# Designing a nanobody against a Deinococcus DUF4177 domain-containing protein

Target, the DUF4177 domain-containing protein: MVTTEERLELVGGVWAYQDRLATAFNEISVLEQMGEEGWELTGFGPLVLSFRRPEDAALRTRWTYERQQGRFTQKLRQELEGAGWLYVGSWMGTYHYFKRPA

Starting nanobody, numbered sequentially along the chain: QVQLQESGGGLVQPGGSLRLSCSASGSIFRIIWMGWYRQALGKQRELVANIDSDGYPEYIDSVKGRFTISRDNAKNMVYLQMNSLKPEDTAVYFCNAFVQLPGTFYGSEDYWGQGTQVTVSS

Predicted complex (target, then binder):
């Protein structure tokens, strides 16, 4: 499967970037909205989610997101990756974020 | 950016023991876990044992009770004590580190060692 990054490299495409303010209370809805609009989560920090997508709409992919709570283990990671999820990162060692092309 | 070096492999008779070591060096922000995978000839690489930064270990069923993973956080070292070795344990063993990267464009990466051969001859 050719990734969005690989496709952009092949055609010399350009990334657009956007940050969104988010808290634990609204971050799921922010992720859903951004993923539906083709934004790939690339990182996060205190109160911010950071995204990218191709400027060319023809190159965009919808994204879905999952947040897991609890101990993060290699078994959990393998299970989610086997279902097509990609690990993005963890917050405070408790919340673990995954993304998957829709 | 993260370099892993394995040692301790070798040839051993069934029932024997080996201790593998792995050191992590380079630009290390945050290690989520370190662990050992193995790849037998003609097979896919498989998890053997894993240990997170809190020292919580995981093992596949076939090695439980025979293998023990441990770590020294101060030295960024991980160890695999392999007891009661069987011919089925013959493989190249790879050290792995799953590392969280810094910054607002945050990600994670797996790093792999070059591998060390473990051969259990019948």
């Amino acid at each position: 499967m050719v990734t969005t990054e690989e496709r952009l490299e092949l055609v010399g495409g350009v990334w657009a970037y956007q940050d969104r303010l988010a808290t634990a209370f609204n971050e799921i809805s922010v992720l859903e909205q951004m993923g539906e609009e083709g934004w790939e989560l690339t990182g996060f920090g205190p109160l911010v989610l950071s995204f990218r997508r191709p400027e060319d709409a023809a190159l965009r992919t919808r994204w879905t997101y999952e947040r897991q709570q609890g101990r993060f283990t290699q078994k959990l990671r393998q299970e989610l990756e086997g279902a097509g999820w990609l690990y993005v990162g963890s917050w405070m060692g408790t919340y673990h974020y995954f993304k998957r092309p829709a | 950016q993260v370099q892993l070096q394995e040692s301790g492999g070798g040839l051993v008779q069934p029932g024997g023991s080996l201790r593998l070591s792995c050191s992590a060096s380079g630009s290390i922000f945050r290690i989520i876990w370190m662990g050992w995978y193995r790849q037998a000839l003609g097979k896919q690489r498989e998890l053997v044992a894993n240990i997170d930064s809190d020292g919580y270990p995981e093992y596949i069923d076939s090695v439980k009770g025979r293998f023990t993973i441990s770590r020294d956080n101060a030295k960024n070292m991980v160890y695999l004590q392999m007891n009661s070795l069987k011919p089925e344990d013959t493989a190249v063993y790879f050290c792995n580190a799953f590392v969280q990267l810094p910054g607002t464009f945050y990600g994670s990466e797996d790093y792999w060692g070059q591998g060390t051969q473990v051969t259990v001859s019948s």

All structures and outcomes here are computed predictions, not laboratory measurements.

1. Binder N50 rests against target Q74, D52 and Y56 engage target R71, and T104 grazes target G43 and F44. If we introduce N to F at position 50, D to P at 52, Y to F at 56 and T to W at 104, should we expect improvement? No, expect a decline. No reliable pose emerges; proline may distort CDR2. The starting design remains the current lead.

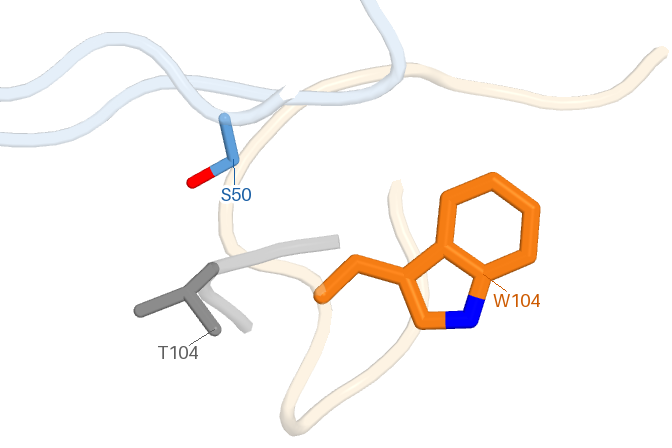
T to W at 104, overlaid near target S50, with the old side chain gray, the new orange and the target blue. The close-ups each come from a single predicted structure, whose polar contacts are dashed; only those that persist from model to model count as bonds in the text.

2. Binder D52 and D54 form salt bridges with target R71, G107 brushes target V88, and S108 meets target Y87. Is changing D to E at position 52, D to S at 54, G to L at 107 and S to I at 108 harmful or helpful? Harmful, the prediction suggests. Placement becomes uncertain, perhaps because larger side chains crowd CDR3.

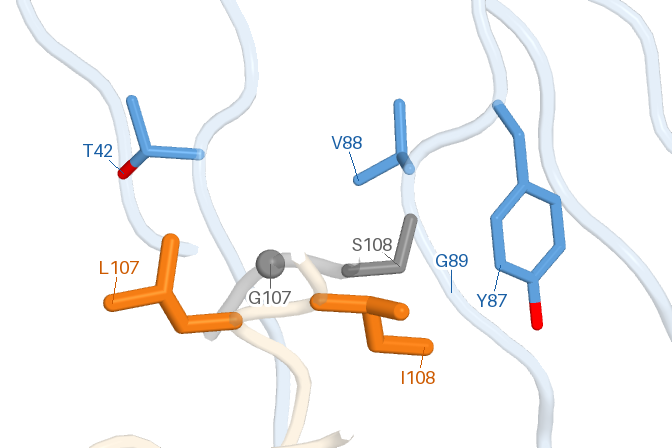
S to I at 108 and G to L at 107, with target T42, Y87, V88 and G89.

3. Binder I32 skims target F72 and Y87, S108 touches that same tyrosine, and D52 and D110 pair with target R71 and R77 respectively. What do I to F at position 32, D to Q at 52, S to Y at 108 and D to R at 110 do to the complex's predicted strength? They weaken it. The new contacts are unclear, but arginine could repel target R77.

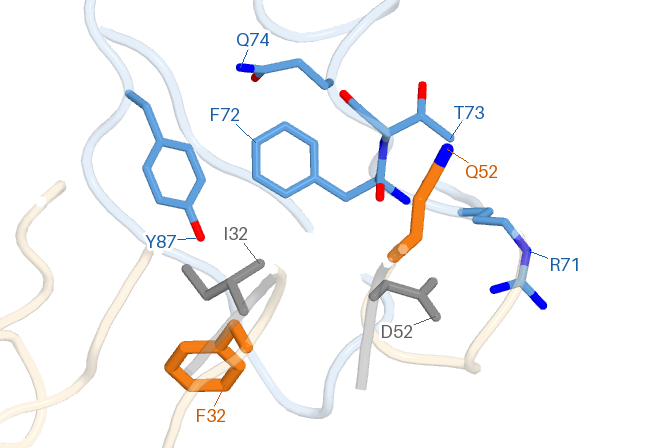
D to Q at 52 and I to F at 32, overlaid near target R71, F72 and Y87.

4. Binder Y106 bonds backbone to backbone with target T42 and lies against G43 and F44, while binder I32 and S108 sit by target Y87. Do I to D at position 32, Y to W at 106 and S to A at 108 improve affinity? No, predicted affinity drops. Without a dependable pose, the contacts offer no explanation.

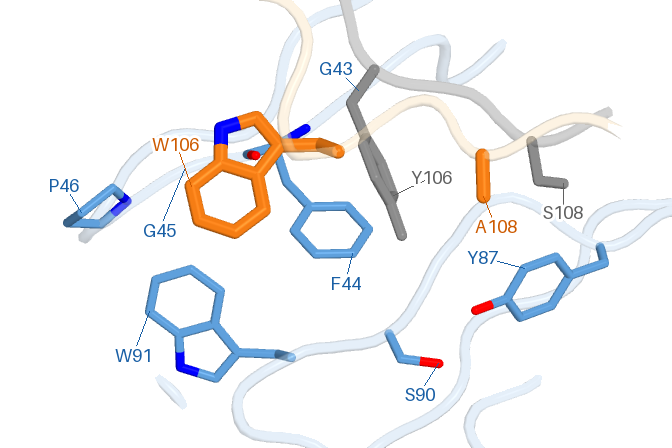
Y to W at 106 and S to A at 108, overlaid near target G43, F44 and Y87.

5. Binder W33 covers target F72, T73, Q74 and R77; binder G107 grazes target V88, and D110 pairs with target R77. Should W to Y at position 33, G to F at 107 and D to E at 110 enhance or reduce affinity? They are expected to reduce it. The binding geometry is unresolved; phenylalanine may be too bulky at 107, or glutamate too long for the salt bridge.

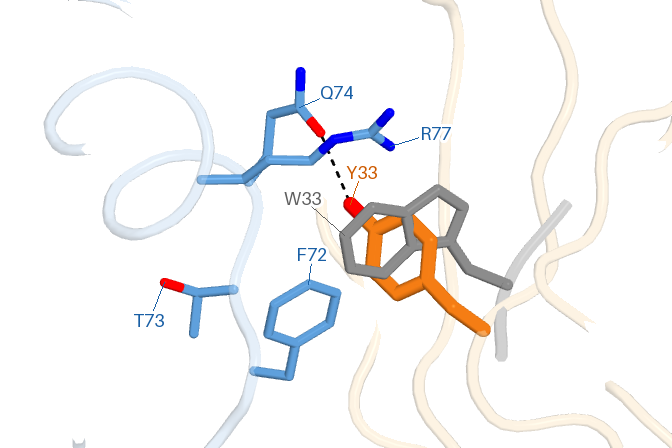
W to Y at 33, with target F72, T73, Q74 and R77.

6. Binder N50 touches target Q74, and D54 pairs with target R71. Binder E58 hydrogen-bonds to the target backbone at Q74 and K75, as Q100 does at S90. With N to D at position 50, D to S at 54, E to N at 58 and Q to G at 100, should we expect improvement? No, expect a decline. No clear pose results, possibly because shorter side chains cannot reach the target backbone.

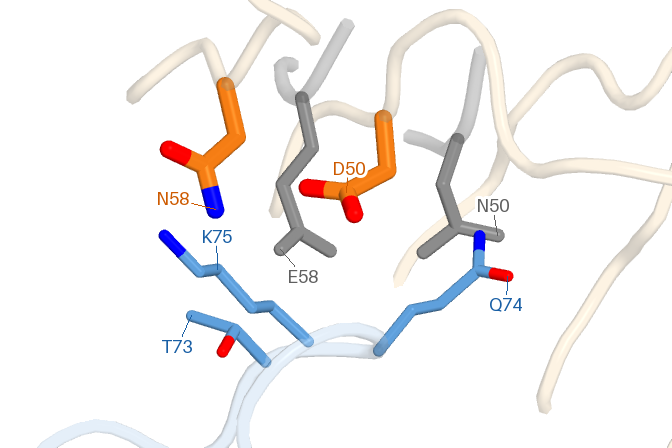
E to N at 58 and N to D at 50, with target T73, Q74 and K75.

7. Binder W33 and E58 both contact target T73 and Q74, while F98 nestles against target F72, R77 and Y87. Are W to Y at position 33, E to D at 58 and F to D at 98 harmful or helpful? Apparently harmful, as modelled. The pose is uncertain, but placing a charge against those target rings is probably costly.

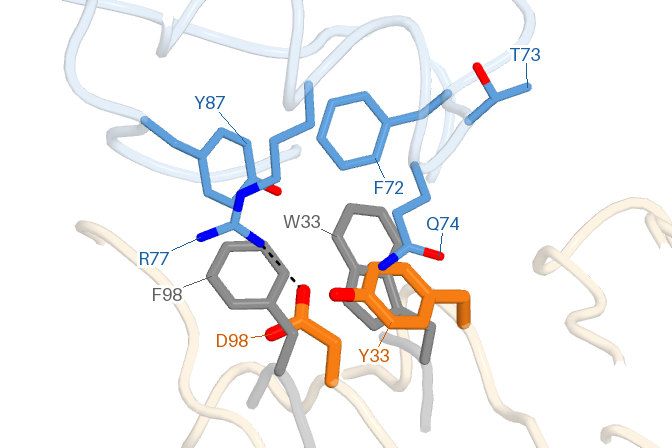
W to Y at 33 and F to D at 98, with target F72, R77 and Y87.

8. Binder F98 and S108 lean on target Y87, and F105 and Y106 meet target T42. What do F to M at position 98, F to V at 105, Y to F at 106 and S to L at 108 do to computed binding? They weaken it. No trustworthy arrangement appears; methionine may substitute poorly for the flat ring at 98.

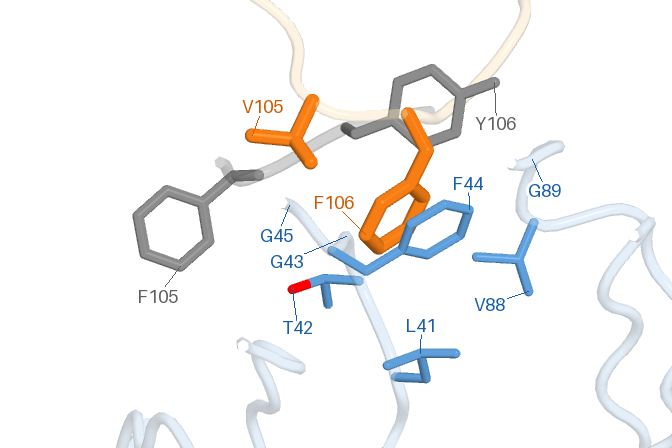
Y to F at 106 and F to V at 105, overlaid near target T42, G43 and F44.

9. Binder W33 spans target F72 to Q74 and R77, while F105 and Y106 line the target strand at T42. Do W to S at position 33, F to Y at 105 and Y to Q at 106 improve affinity? Yes, predicted affinity improves, and this becomes the current lead. S33 hydrogen-bonds to target Q74, Y105 touches target T42 and R52, and Q106 only grazes the target. Binder Y37 switches its hydrogen bond from target Q74 to Q78, and binder D52 loses its salt bridge. The new contacts may outweigh the losses, though no mutation is tested alone.

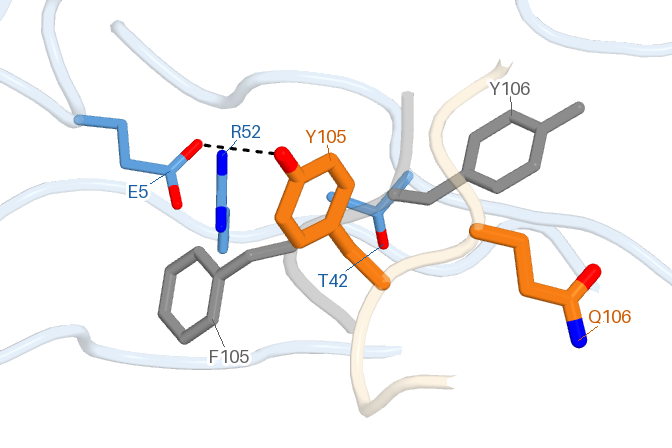
F to Y at 105 and Y to Q at 106, overlaid near target E5, T42 and R52.

10. Binder Y56 rests on target R71, E58 holds the target backbone at Q74 and K75, and Y105 contacts target T42 and R52. Should Y to K at position 56, E to R at 58 and Y to A at 105 enhance or reduce affinity? A large reduction is expected. The binder finds no definite position, plausibly because the added positive charges face target R71 and K75.

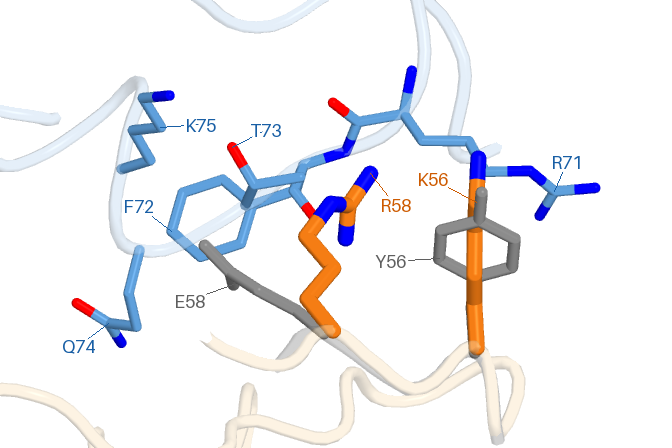
E to R at 58 and Y to K at 56, overlaid near target R71, Q74 and K75.

11. Binder I32 touches target F72, S33 bonds to target Q74, Y105 meets target T42 and R52, and Q106 brushes target T42 and V88. If we introduce I to D at position 32, S to N at 33, Y to H at 105 and Q to W at 106, should we expect improvement? Yes, improvement is expected, and these mutations join the current lead. In a shifted pose, D32 hydrogen-bonds to the target's S90 backbone, N33 contacts target F72 and bonds to Y87, and H105 meets target Y17. W106 only skims target T42. Binder N50 gains a bond to target Q74, Y37 loses its bond to target Q78, and F98 trades target F72 for V88. The new polar contacts may favor this seating.

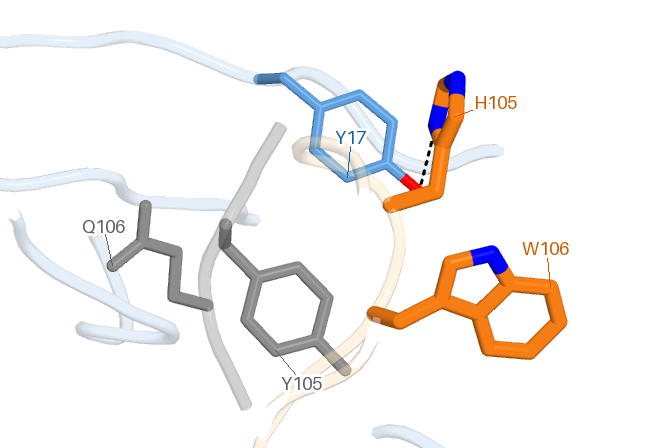
Y to H at 105 and Q to W at 106, overlaid near target Y17.

12. Binder F98 lies against target R77, Y87 and V88, S108 bonds to the target's V88 backbone, and D110 pairs with target R77. Are F to L at position 98, S to T at 108 and D to S at 110 harmful or helpful? Very harmful, by prediction. The pose becomes unreliable, perhaps from losing both the ring and the charge beside target R77.

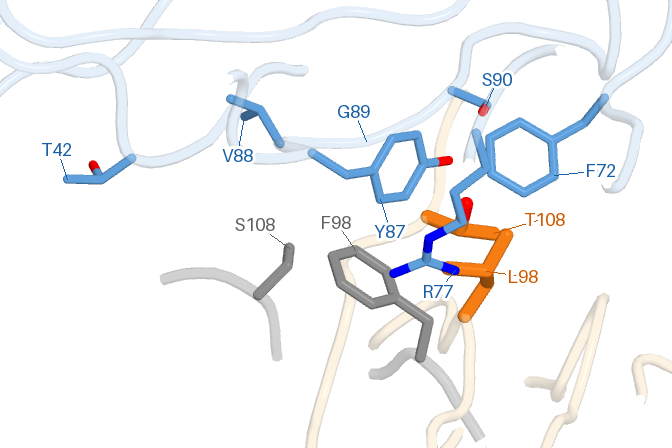
F to L at 98 and S to T at 108, with target R77, Y87 and V88.

13. Binder R30 and S108 hydrogen-bond to the target backbone at F44 and V88 respectively, and G107 grazes target T42. What do R to S at position 30, G to V at 107 and S to A at 108 do to the modelled complex? They strengthen it greatly, making this the current lead. S30 has no lasting contact and V107 touches only lightly, but A108 bonds backbone to backbone with target T42. Binder W106 gains a bond from its backbone to target T42 and contact with G43, while F98 reaches target G89. CDR3 probably fits the target strand better. All the mutations of step 4 are now present, so their effect seems to depend on context.

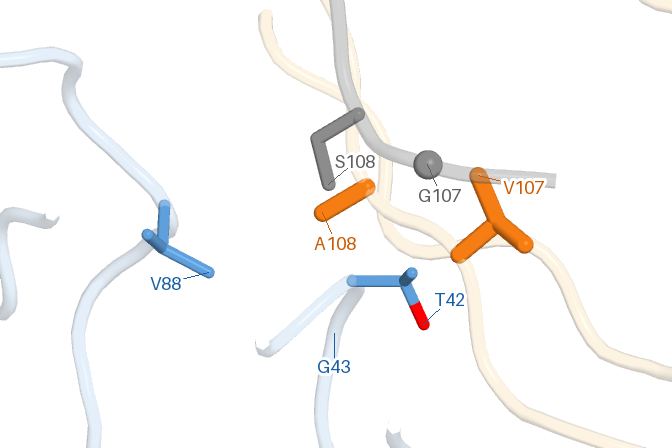
S to A at 108 and G to V at 107, with target T42, G43 and V88.

14. Binder F29 sits on target P46, and D32 and N33 both hydrogen-bond to target Y87. Do F to L at position 29, D to Y at 32 and N to D at 33 improve affinity? No, predicted affinity drops sharply. New contacts cannot be assigned, but the bonding around target Y87 is probably disrupted.

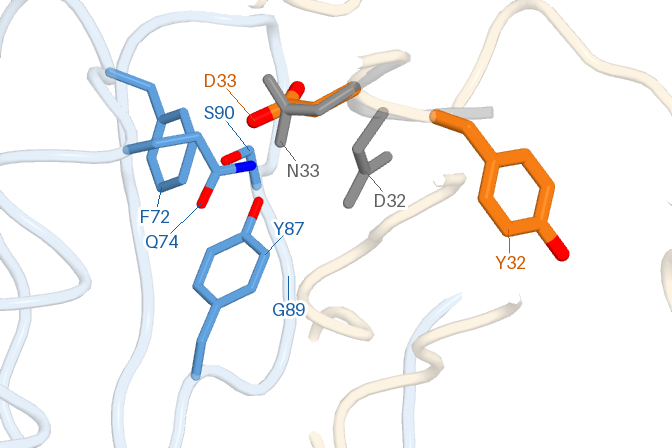
N to D at 33 and D to Y at 32, overlaid near target F72, Y87 and S90.

15. Binder Y56 touches target R71, Y59 has no stable partner, F98 covers target R77 and Y87 to G89, and A108 bonds to target T42. Should Y to E at positions 56 and 59, F to M at 98 and A to S at 108 enhance or reduce affinity? They are expected to reduce it greatly. No settled pose appears, possibly because aromatic packing is lost.

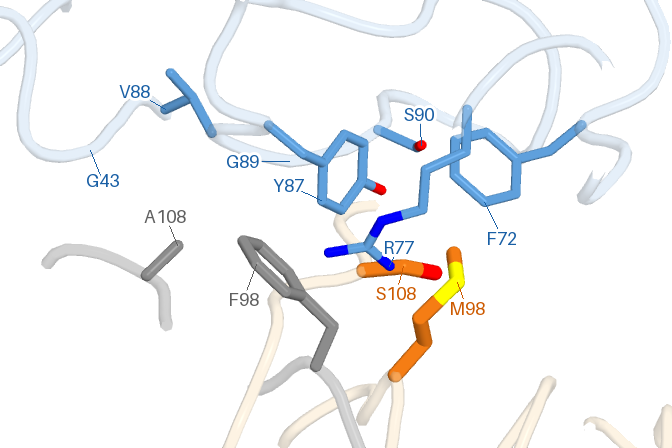
F to M at 98 and A to S at 108, with target G43, R77 and Y87.

16. Binder Y56, F98 and A108 still meet target R71, Y87 and T42 respectively. With Y to W at position 56, F to Y at 98 and A to S at 108, should we expect improvement? No, expect a steep decline. Placement is again doubtful. Larger rings may fit poorly, and serine at 108, shared with step 15, may unsettle this loop arrangement, but neither cause is isolated.

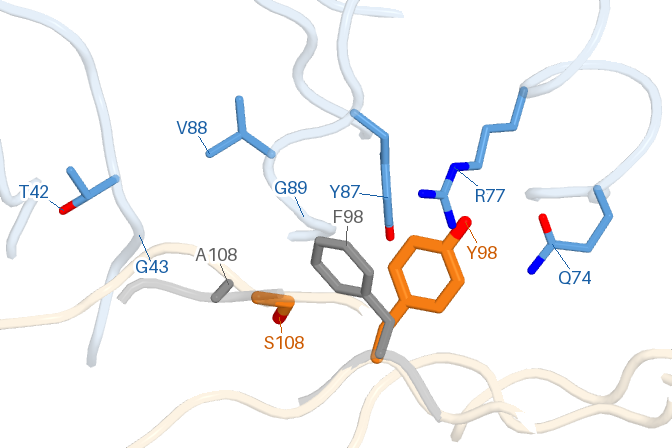
F to Y at 98 and A to S at 108, overlaid near target T42, R77 and Y87.

The best design comes from step 13, builds on steps 9 and 11, and is predicted to bind far better than the start. It carries S30, D32, N33, H105, W106, V107 and A108.

Its sequence: QVQLQESGGGLVQPGGSLRLSCSASGSIFSIDNMGWYRQALGKQRELVANIDSDGYPEYIDSVKGRFTISRDNAKNMVYLQMNSLKPEDTAVYFCNAFVQLPGTHWVAEDYWGQGTQVTVSS

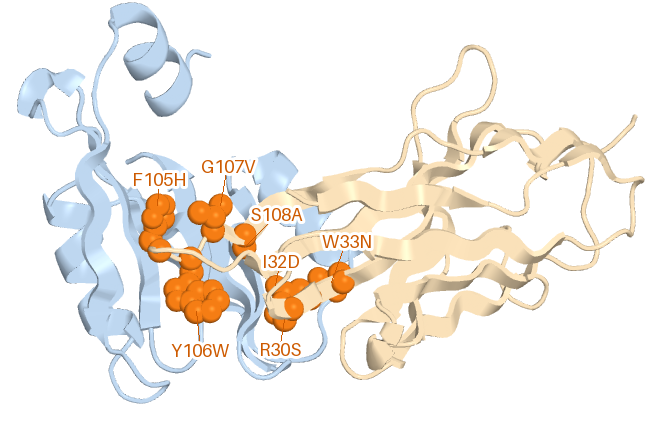
The whole final complex, with the target pale blue, the binder pale orange and side chains that differ from the start as orange spheres.

The predictions favor a CDR3 that lays its backbone along target T42 and G43. Binder A108 and W106 supply those hydrogen bonds, with the tryptophan spreading over target G43 to P46, V48 and S50. Nearby, binder H105 meets target Y17, F29 meets target P46, and Q100 bonds to the target's F44 backbone.

Around target Y87, they favor hydrogen-bonding side chains at binder 32 and 33 and phenylalanine at 98. Target R77 suits an aspartate at binder 110, and target R71 a tyrosine at 56. Target Q74 is held by binder Y37, L47, N50 and E58, a mostly polar set.

The predictions argue against positive charge at binder 56, 58 or 110, aromatic bulk at 32, and replacing F98. These mutations always come with others, so each warning is an inference from combinations, and a residue that disappoints in one setting may suit another.